User: The target is a NIPSNAP family protein from Micrococcales: MTFELRTYRSTPGRIDSLLARFRDHTDAIFATHGMVSLGYWVSDSDADTLIYVLRHDGDPALNWAAFQADPAWQAAKATSIEGGEIVADIQSIMMSPTDFSRAM
The starting nanobody, numbered sequentially, is: EVQLVESGGGLVQAGGSLRLSCAASGSISNSNTMRWYRQAPGKQRELVASIKRGGRTDYVDSVKGRFTISRDNAENTLYLQMNSLKPEDTAVYYCWDNSSKTEDGYYWGQGTQVTVSS

Backbone model:
């Protein structure tokens, strides 16, 4: 099982739209594709930055491909960007657990 | 916005060889892991081989000893040398690079078709 840290910087003024998409659509759709969120945070030092951690049950690239192809996700994304893109920058770090992490 | 373009596929008889290439539109020098996947008709896409920045390689059991993954960071290119091809290797082959990330996944190219006739 693999973990992924993702950091999204929203387009200026669009952080509430980004958060709403995660809250209302993305998180539930993740769960149908072996992508279990461990938490979502907004950076205290940069209010336009969303950070979240996923646990991948399976191959992360294949999980993302299935998520990306999901019609529910495609519809949610299309709606969210009708006024323009809401994500300006993305970082992703794949992570392996240490043996001293608390269990989920 | 890294784009990946696969090439080098074709029709080949069983026992033959092909070398696939994957050209990246951006730098891959910071990519920790690059991979080849394949998708046969009516099947799910599956991992074939991976290579880490330090050169460590891993292969699915069905291709060990026959396929070799390599990368050239200076040319931003990933390769798959496929020897002793079998009909079950028939698939569209896709490269993957961790640096090709998007807000909802990764860029995938169109792939390159490999057809192995008996």
């Amino acid at each position: 099982m693999t973990f992924e840290l993702r950091t999204y910087r929203s387009t200026p003024g669009r952080i509430d739209s980004l958060l709403a998409r995660f809250r209302d659509h993305t998180d539930a759709i993740f769960a149908t594709h072996g992508m279990v969120s461990l938490g979502y945070w907004v950076s205290d030092s940069d209010a336009d930055t969303l950070i979240y951690v996923l646990r991948h049950d399976g191959d992360p690239a294949l999980n993302w491909a299935a998520f990306q192809a999901d019609p529910a996700w495609q519809a949610a994304k299309a709606t969210s960007i009708e006024g323009g893109e809401i994500v300006a920058d993305i970082q992703s770090i794949m992570m392996s657990p240490t043996d001293f992490s608390r269990a989920m | 916005e890294v784009q990946l373009v696969e090439s080098g596929g074709g029709l080949v008889q069983a026992g033959g060889s092909l070398r696939l290439s994957c050209a990246a539109s951006g730098s891959i020098s910071n990519s920790n892991t690059m991979r080849w996947y394949r998708q046969a008709p009516g099947k799910q896409r599956e991992l074939v081989a991976s290579i880490k920045r330090g050169g460590r390689t891993d292969y699915v059991d069905s291709v060990k000893g026959r396929f070799t993954i390599s990368r050239d960071n200076a040319e931003n290119t990933l390769y798959l040398q496929m020897n002793s091809l079998k009909p079950e290797d028939t698939a569209v082959y896709y490269c993957w690079d961790n640096s090709s990330k998007t807000e909802d996944g990764y860029y995938w190219g169109q792939g390159t078709q490999v057809t192995v006739s008996s």
Where does it sit?

Model: Its CDR3 lies between target strands carrying Arg6, Tyr8 and Ile90 to Ser92 and helices carrying Arg21, Gln68, Trp73 and Lys77. Its framework covers target Asp59, Ala61 and Leu62. All structures and outcomes here are computed and may not reflect real binding.

User: Tell me whether the Thr102→Ile variant gains or loses affinity.

Model: Neither; predicted affinity is about unchanged, so the start remains the incumbent. Both CDR3 residues hydrogen-bond to target Arg6 through their backbone, which probably makes the side chain secondary.

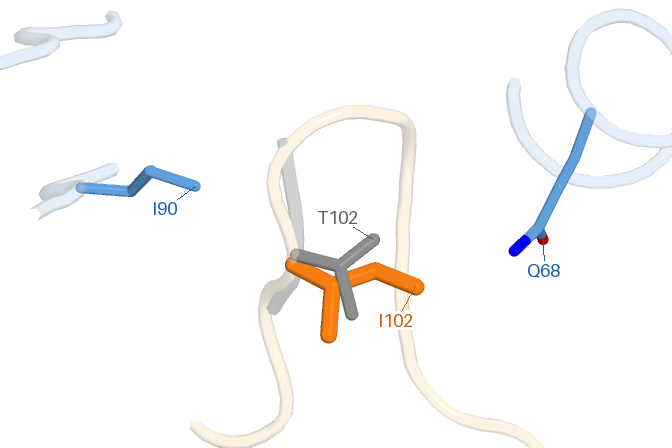
Thr102→Ile near Gln68 and Ile90, with the old side chain gray, the new orange and target residues blue. These views use one predicted model apiece and draw its polar contacts as dashes; the text goes by what most predictions agree on, which may be fewer bonds.

User: Should Trp96→Thr be considered a downgrade from the incumbent?

Model: Yes, a predicted downgrade. At the base of CDR3, tryptophan rests against target Ala61, whereas threonine makes no lasting contact. A large ring seems necessary to reach that small nonpolar residue.

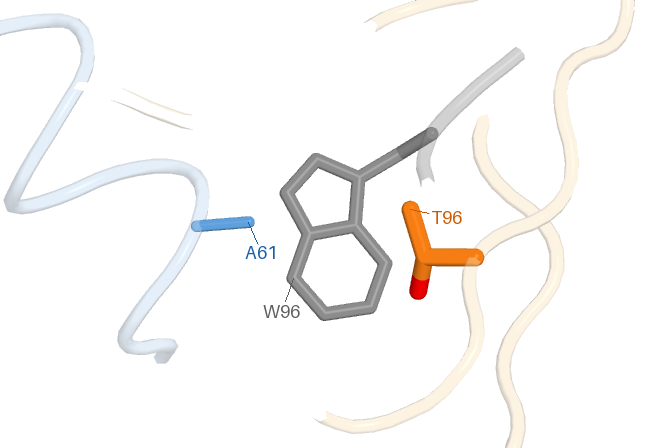
Trp96→Thr near target Ala61.

User: Evaluate the effect of Gly55→Asp on affinity.

Model: Predicted affinity increases, making this the incumbent. Neither CDR2 residue holds a target contact. Elsewhere, binder Lys101 gains hydrogen bonds to target Ser92 and leaves Gln91, but the contacts do not explain how the substitution helps.

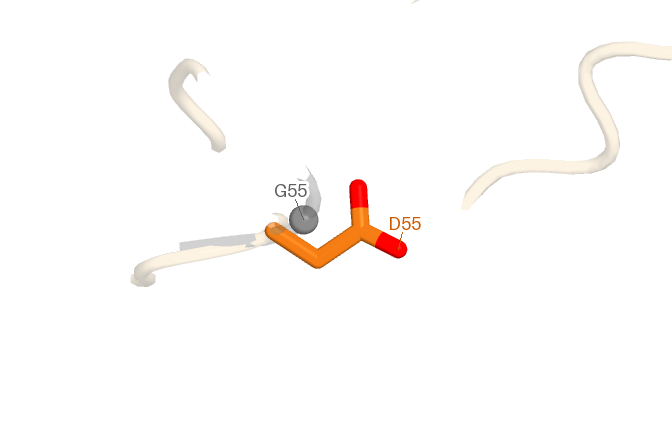
Gly55→Asp, with no target residue close enough to draw.

User: Does Gly105→Thr gain or lose affinity?

Model: It loses a great deal of predicted affinity. This CDR3 glycine's backbone bond to target Arg6 gives way to a glancing contact with Gln68, and binder Lys101 loses its bonds to Ser92. The loop may need glycine's small size or backbone freedom here.

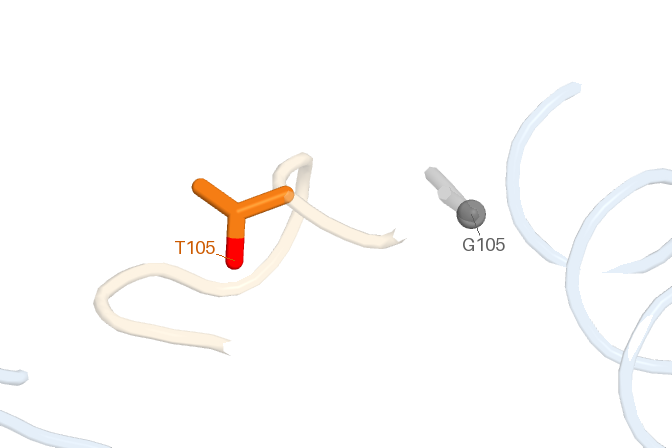
Gly105→Thr, with the old binder laid onto the new pose and no target residue close enough to draw.

User: Is Asn98→Glu/Thr102→Gly a downgrade?

Model: No, essentially a lateral move in the predictions, and the incumbent stays. CDR3 position 98 has no lasting contact either way, and Gly102 keeps the backbone bond to target Arg6. Binder Glu103 also replaces Gly105 as a backbone partner of Arg6, suggesting some freedom in how that residue is held.

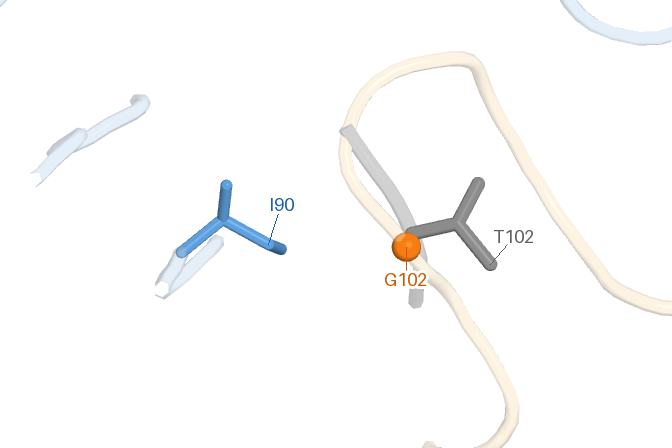
Thr102→Gly near target Ile90.

User: Evaluate Arg35→Tyr/Glu103→Leu.

Model: Predicted affinity decreases sharply. In CDR1, the salt bridge to target Asp59 disappears. In CDR3, Glu103's salt bridges to target Arg21 and Lys77 and its backbone bond to Tyr8 are lost, leaving leucine brushing Glu85, Val87, Ala88 and Ile90. Leucine cannot pair with those positive charges, a plausible cost, though either substitution could contribute.

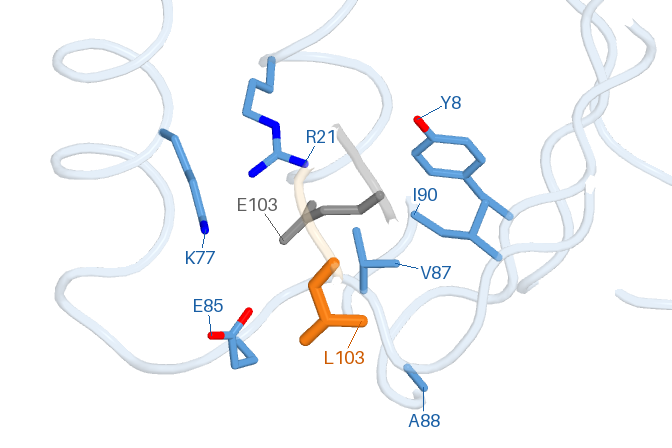
Glu103→Leu among target Tyr8, Arg21, Lys77, Glu85, Val87 and Ile90.

User: Tell me whether Lys101→Arg/Asp104→Glu gains or loses affinity.

Model: It loses heavily in the predictions, despite preserving both CDR3 charges. Arg101 keeps the bond to target Ser92's backbone but loses the side-chain bond and Ile90 packing. Glu104 retains aspartate's links to target Trp73 and Lys77 but leaves Phe67, and binder Gly105 releases Arg6. The longer side chains may fit poorly, but their effects cannot be separated.

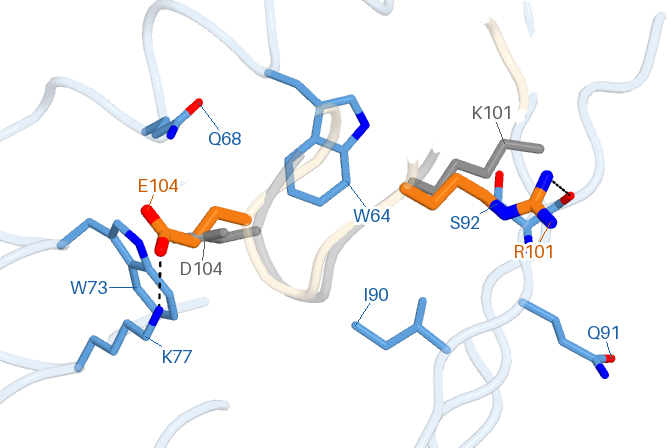
Lys101→Arg/Asp104→Glu near target Gln68, Trp73, Lys77, Ile90 and Ser92.

User: Should Arg35→Ser be considered a downgrade?

Model: No, the prediction is about level, and the incumbent stays. Serine gives up the salt bridge to target Asp59, so that pairing appears dispensable. This points toward Leu103 in the Arg35→Tyr/Glu103→Leu loss, although tyrosine's bulk could also matter.

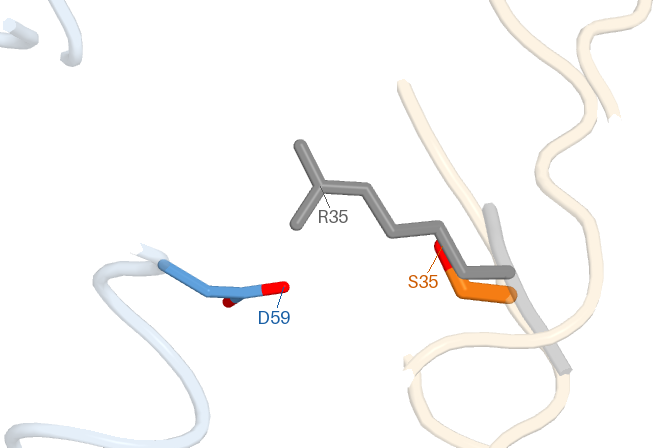
Arg35→Ser near target Asp59.

User: Evaluate the effect of Asp58→Glu/Asp104→Gly.

Model: Predicted affinity falls steeply. CDR2 position 58 holds no target contact with either residue. Asp104 packs against target Phe67, Gln68 and Trp73, hydrogen-bonds to Trp73 and pairs with Lys77; glycine offers only a backbone bond to Gln68. Losing that anchor is the likelier cause, though it is not isolated.

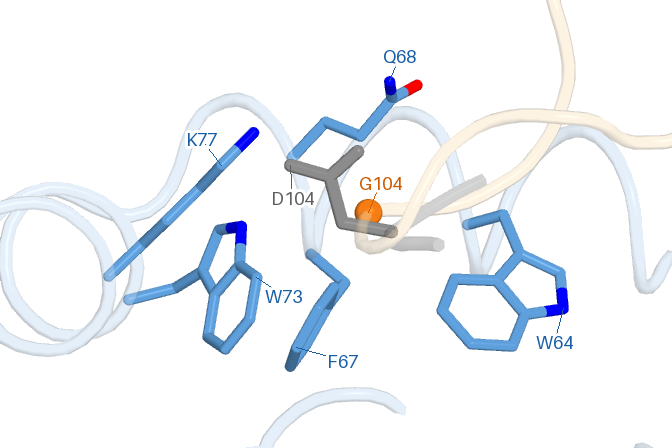
Asp104→Gly near target Phe67, Gln68, Trp73 and Lys77.

User: Does Lys101→Asp/Asp104→His gain or lose affinity?

Model: It loses a great deal of predicted affinity. No reliable pose emerges, so the new contacts are unknown. The variant removes both the lysine bonded to target Ser92 and the negative charge facing Lys77, and either could matter.

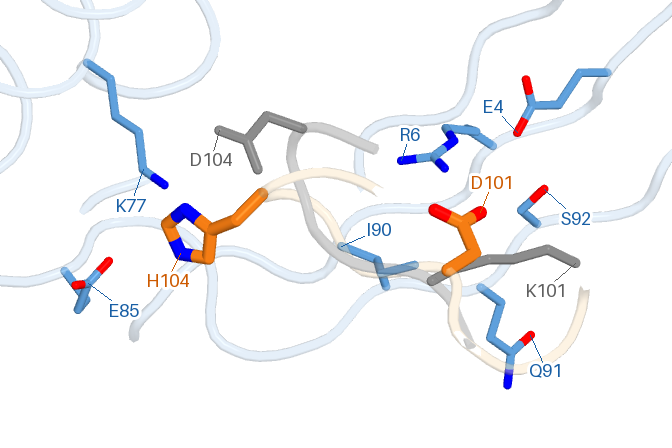
Lys101→Asp/Asp104→His laid onto the earlier pose, near target Glu4, Arg6, Lys77 and Ser92.

User: Is Glu103→Gln/Asp104→Ser a downgrade?

Model: Yes, a large predicted downgrade, and its placement on the target is uncertain. Both acids that paired with target Arg21 and Lys77 become neutral, suggesting that polarity alone does not satisfy this positive patch.

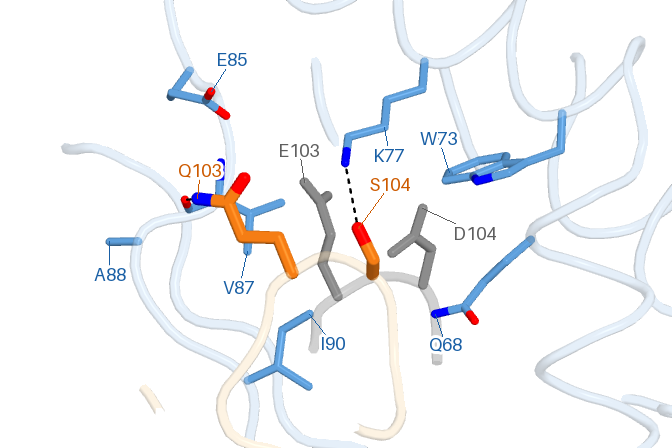
Glu103→Gln/Asp104→Ser near target Gln68, Trp73, Lys77 and Val87.

User: Evaluate Lys101→Tyr/Thr102→Ile.

Model: Predicted affinity increases, and this becomes the incumbent. Tyr101 trades lysine's hydrogen bonds for packing along target Ile90, Gln91 and Ser92, while Ile102 keeps the backbone bond to Arg6. Binder Tyr106 leaves target Ala61 and bonds to Glu4 and Ser92. A flat ring plausibly suits the strand surface. Ile102 alone was neutral earlier, which hints at tyrosine without excluding a joint effect.

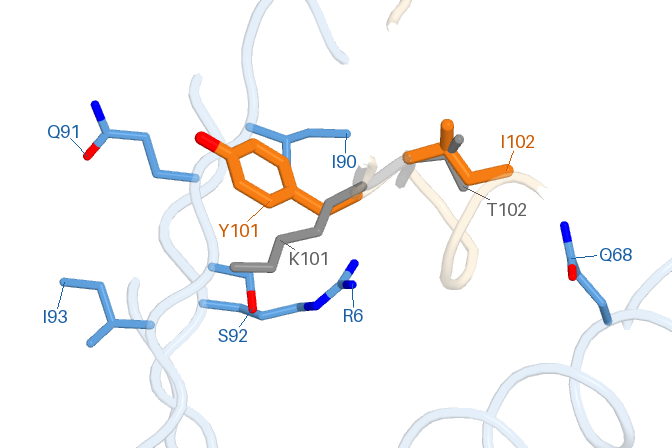
Lys101→Tyr/Thr102→Ile near target Arg6, Ile90, Gln91 and Ser92.

User: Tell me whether Tyr101→Phe/Gly105→Ile gains or loses affinity.

Model: It loses substantially in the predictions. Phenylalanine keeps tyrosine's packing partners. Ile105 leans on target Gln68 instead of bonding to Arg6, and binder residues 102 and 103 lose their backbone bonds to Arg6 and Tyr8. As with Thr105, a side chain here probably displaces the loop, though Phe101 is untested alone.

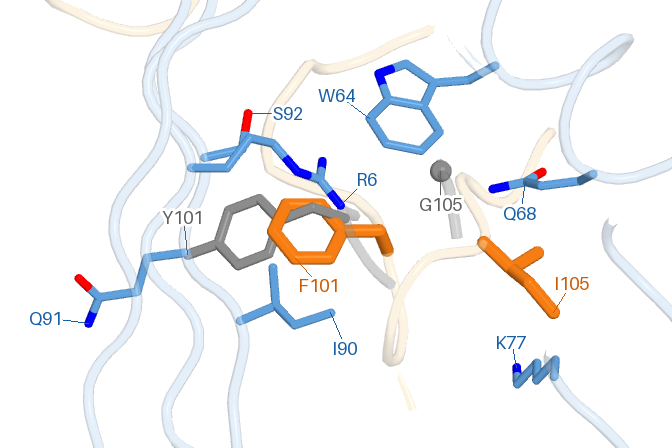
Tyr101→Phe/Gly105→Ile near target Arg6, Trp64, Gln68 and Ile90 to Ser92.

User: Should Arg35→Asn/Asn98→Glu be considered a downgrade?

Model: No, a predicted upgrade, and the new incumbent. Asn35 drops the salt bridge to target Asp59, and Glu98 only grazes Met94. These contacts do not explain the gain, and neither substitution can be credited alone.

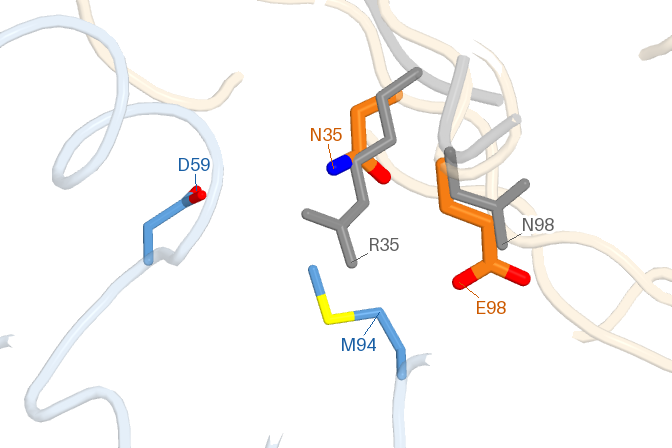
Arg35→Asn/Asn98→Glu near target Asp59 and Met94.

User: Evaluate the effect of Glu103→Gln.

Model: Predicted affinity decreases, so the incumbent stays. Glutamine keeps the backbone bond to target Tyr8 and packing against Val87, but the salt bridge to Arg21 becomes a neutral hydrogen bond. With side-chain shape nearly preserved, the charge appears worth having even beside the target's negative Glu85.

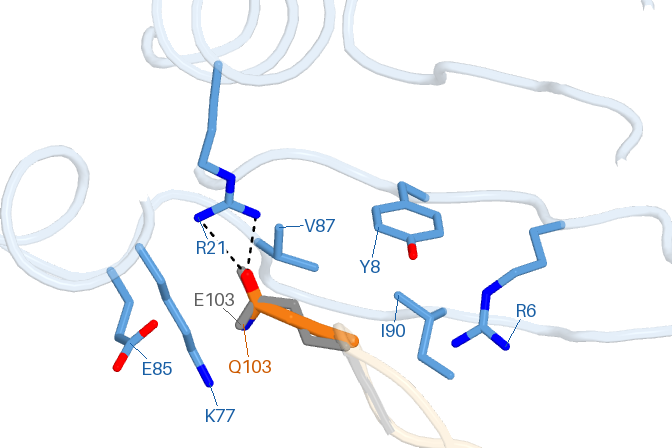
Glu103→Gln among target Tyr8, Arg21, Lys77, Glu85 and Val87.

User: Does Trp96→Phe/Gly105→Trp gain or lose affinity?

Model: Predicted affinity drops sharply, with no dependable pose. The variant shrinks the ring that lay against target Ala61 and Met94 and adds bulk where glycine bonded to Arg6. Crowding at 105 would fit the earlier variants, but Phe96 may share the cost.

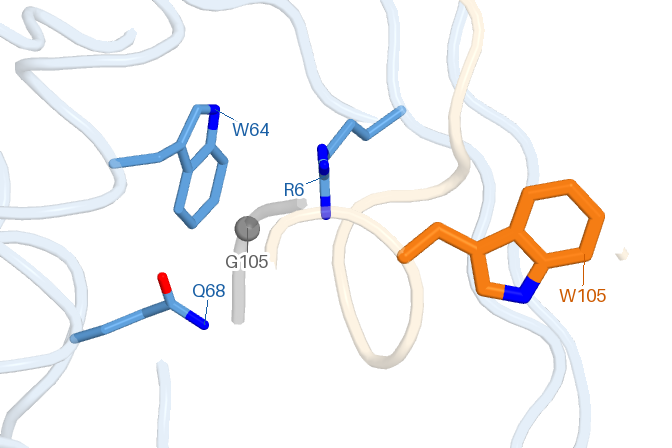
Gly105→Trp laid onto the earlier pose, near target Arg6, Trp64 and Gln68.

User: Which design is best overall?

Model: The one carrying Arg35→Asn/Gly55→Asp/Asn98→Glu/Lys101→Tyr/Thr102→Ile, which has a confidently modelled interface and is predicted to bind far better than the start: EVQLVESGGGLVQAGGSLRLSCAASGSISNSNTMNWYRQAPGKQRELVASIKRGDRTDYVDSVKGRFTISRDNAENTLYLQMNSLKPEDTAVYYCWDESSYIEDGYYWGQGTQVTVSS

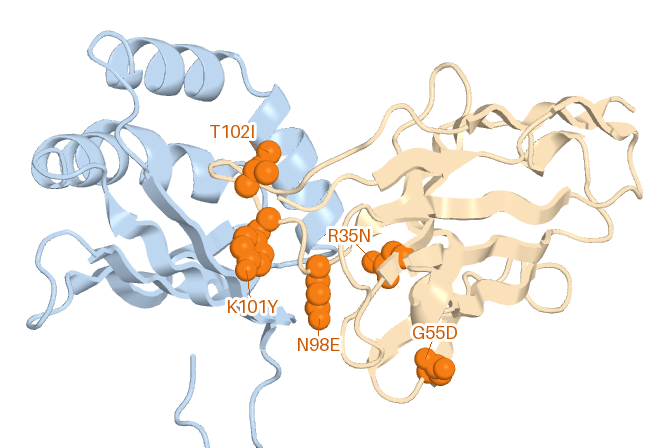
The final complex, with the target pale blue, the binder pale orange and side chains that differ from the start as orange spheres.

User: What does this target want from a binder?

Model: The predictions favor a CDR3 whose backbone bonds to target Arg6 and Tyr8, with two acids alongside: Glu103 facing Arg21, and Asp104 engaging Trp73 and Lys77. They favor glycine at 105 and large aromatics around this core, with Trp96 on target Ala61 and Met94, Tyr101 along Ile90 to Ser92, and Tyr106 reaching Glu4, Trp64, Ser92 and Met94. Framework Tyr37, Arg45 and Trp108 cover the target's Asp59, Ala61 and Leu62 patch, although they, like Tyr106, are never varied.

Binder position 102 tolerates different side chains, and 35 needs no positive charge. Asp55 helps and Asn35 with Glu98 helps, for reasons the contacts leave open. The predictions argue against neutralizing Glu103, replacing Trp96 with a small residue or adding a side chain at 105. Every variant altering Asp104 also fares far worse, though always with a second substitution present.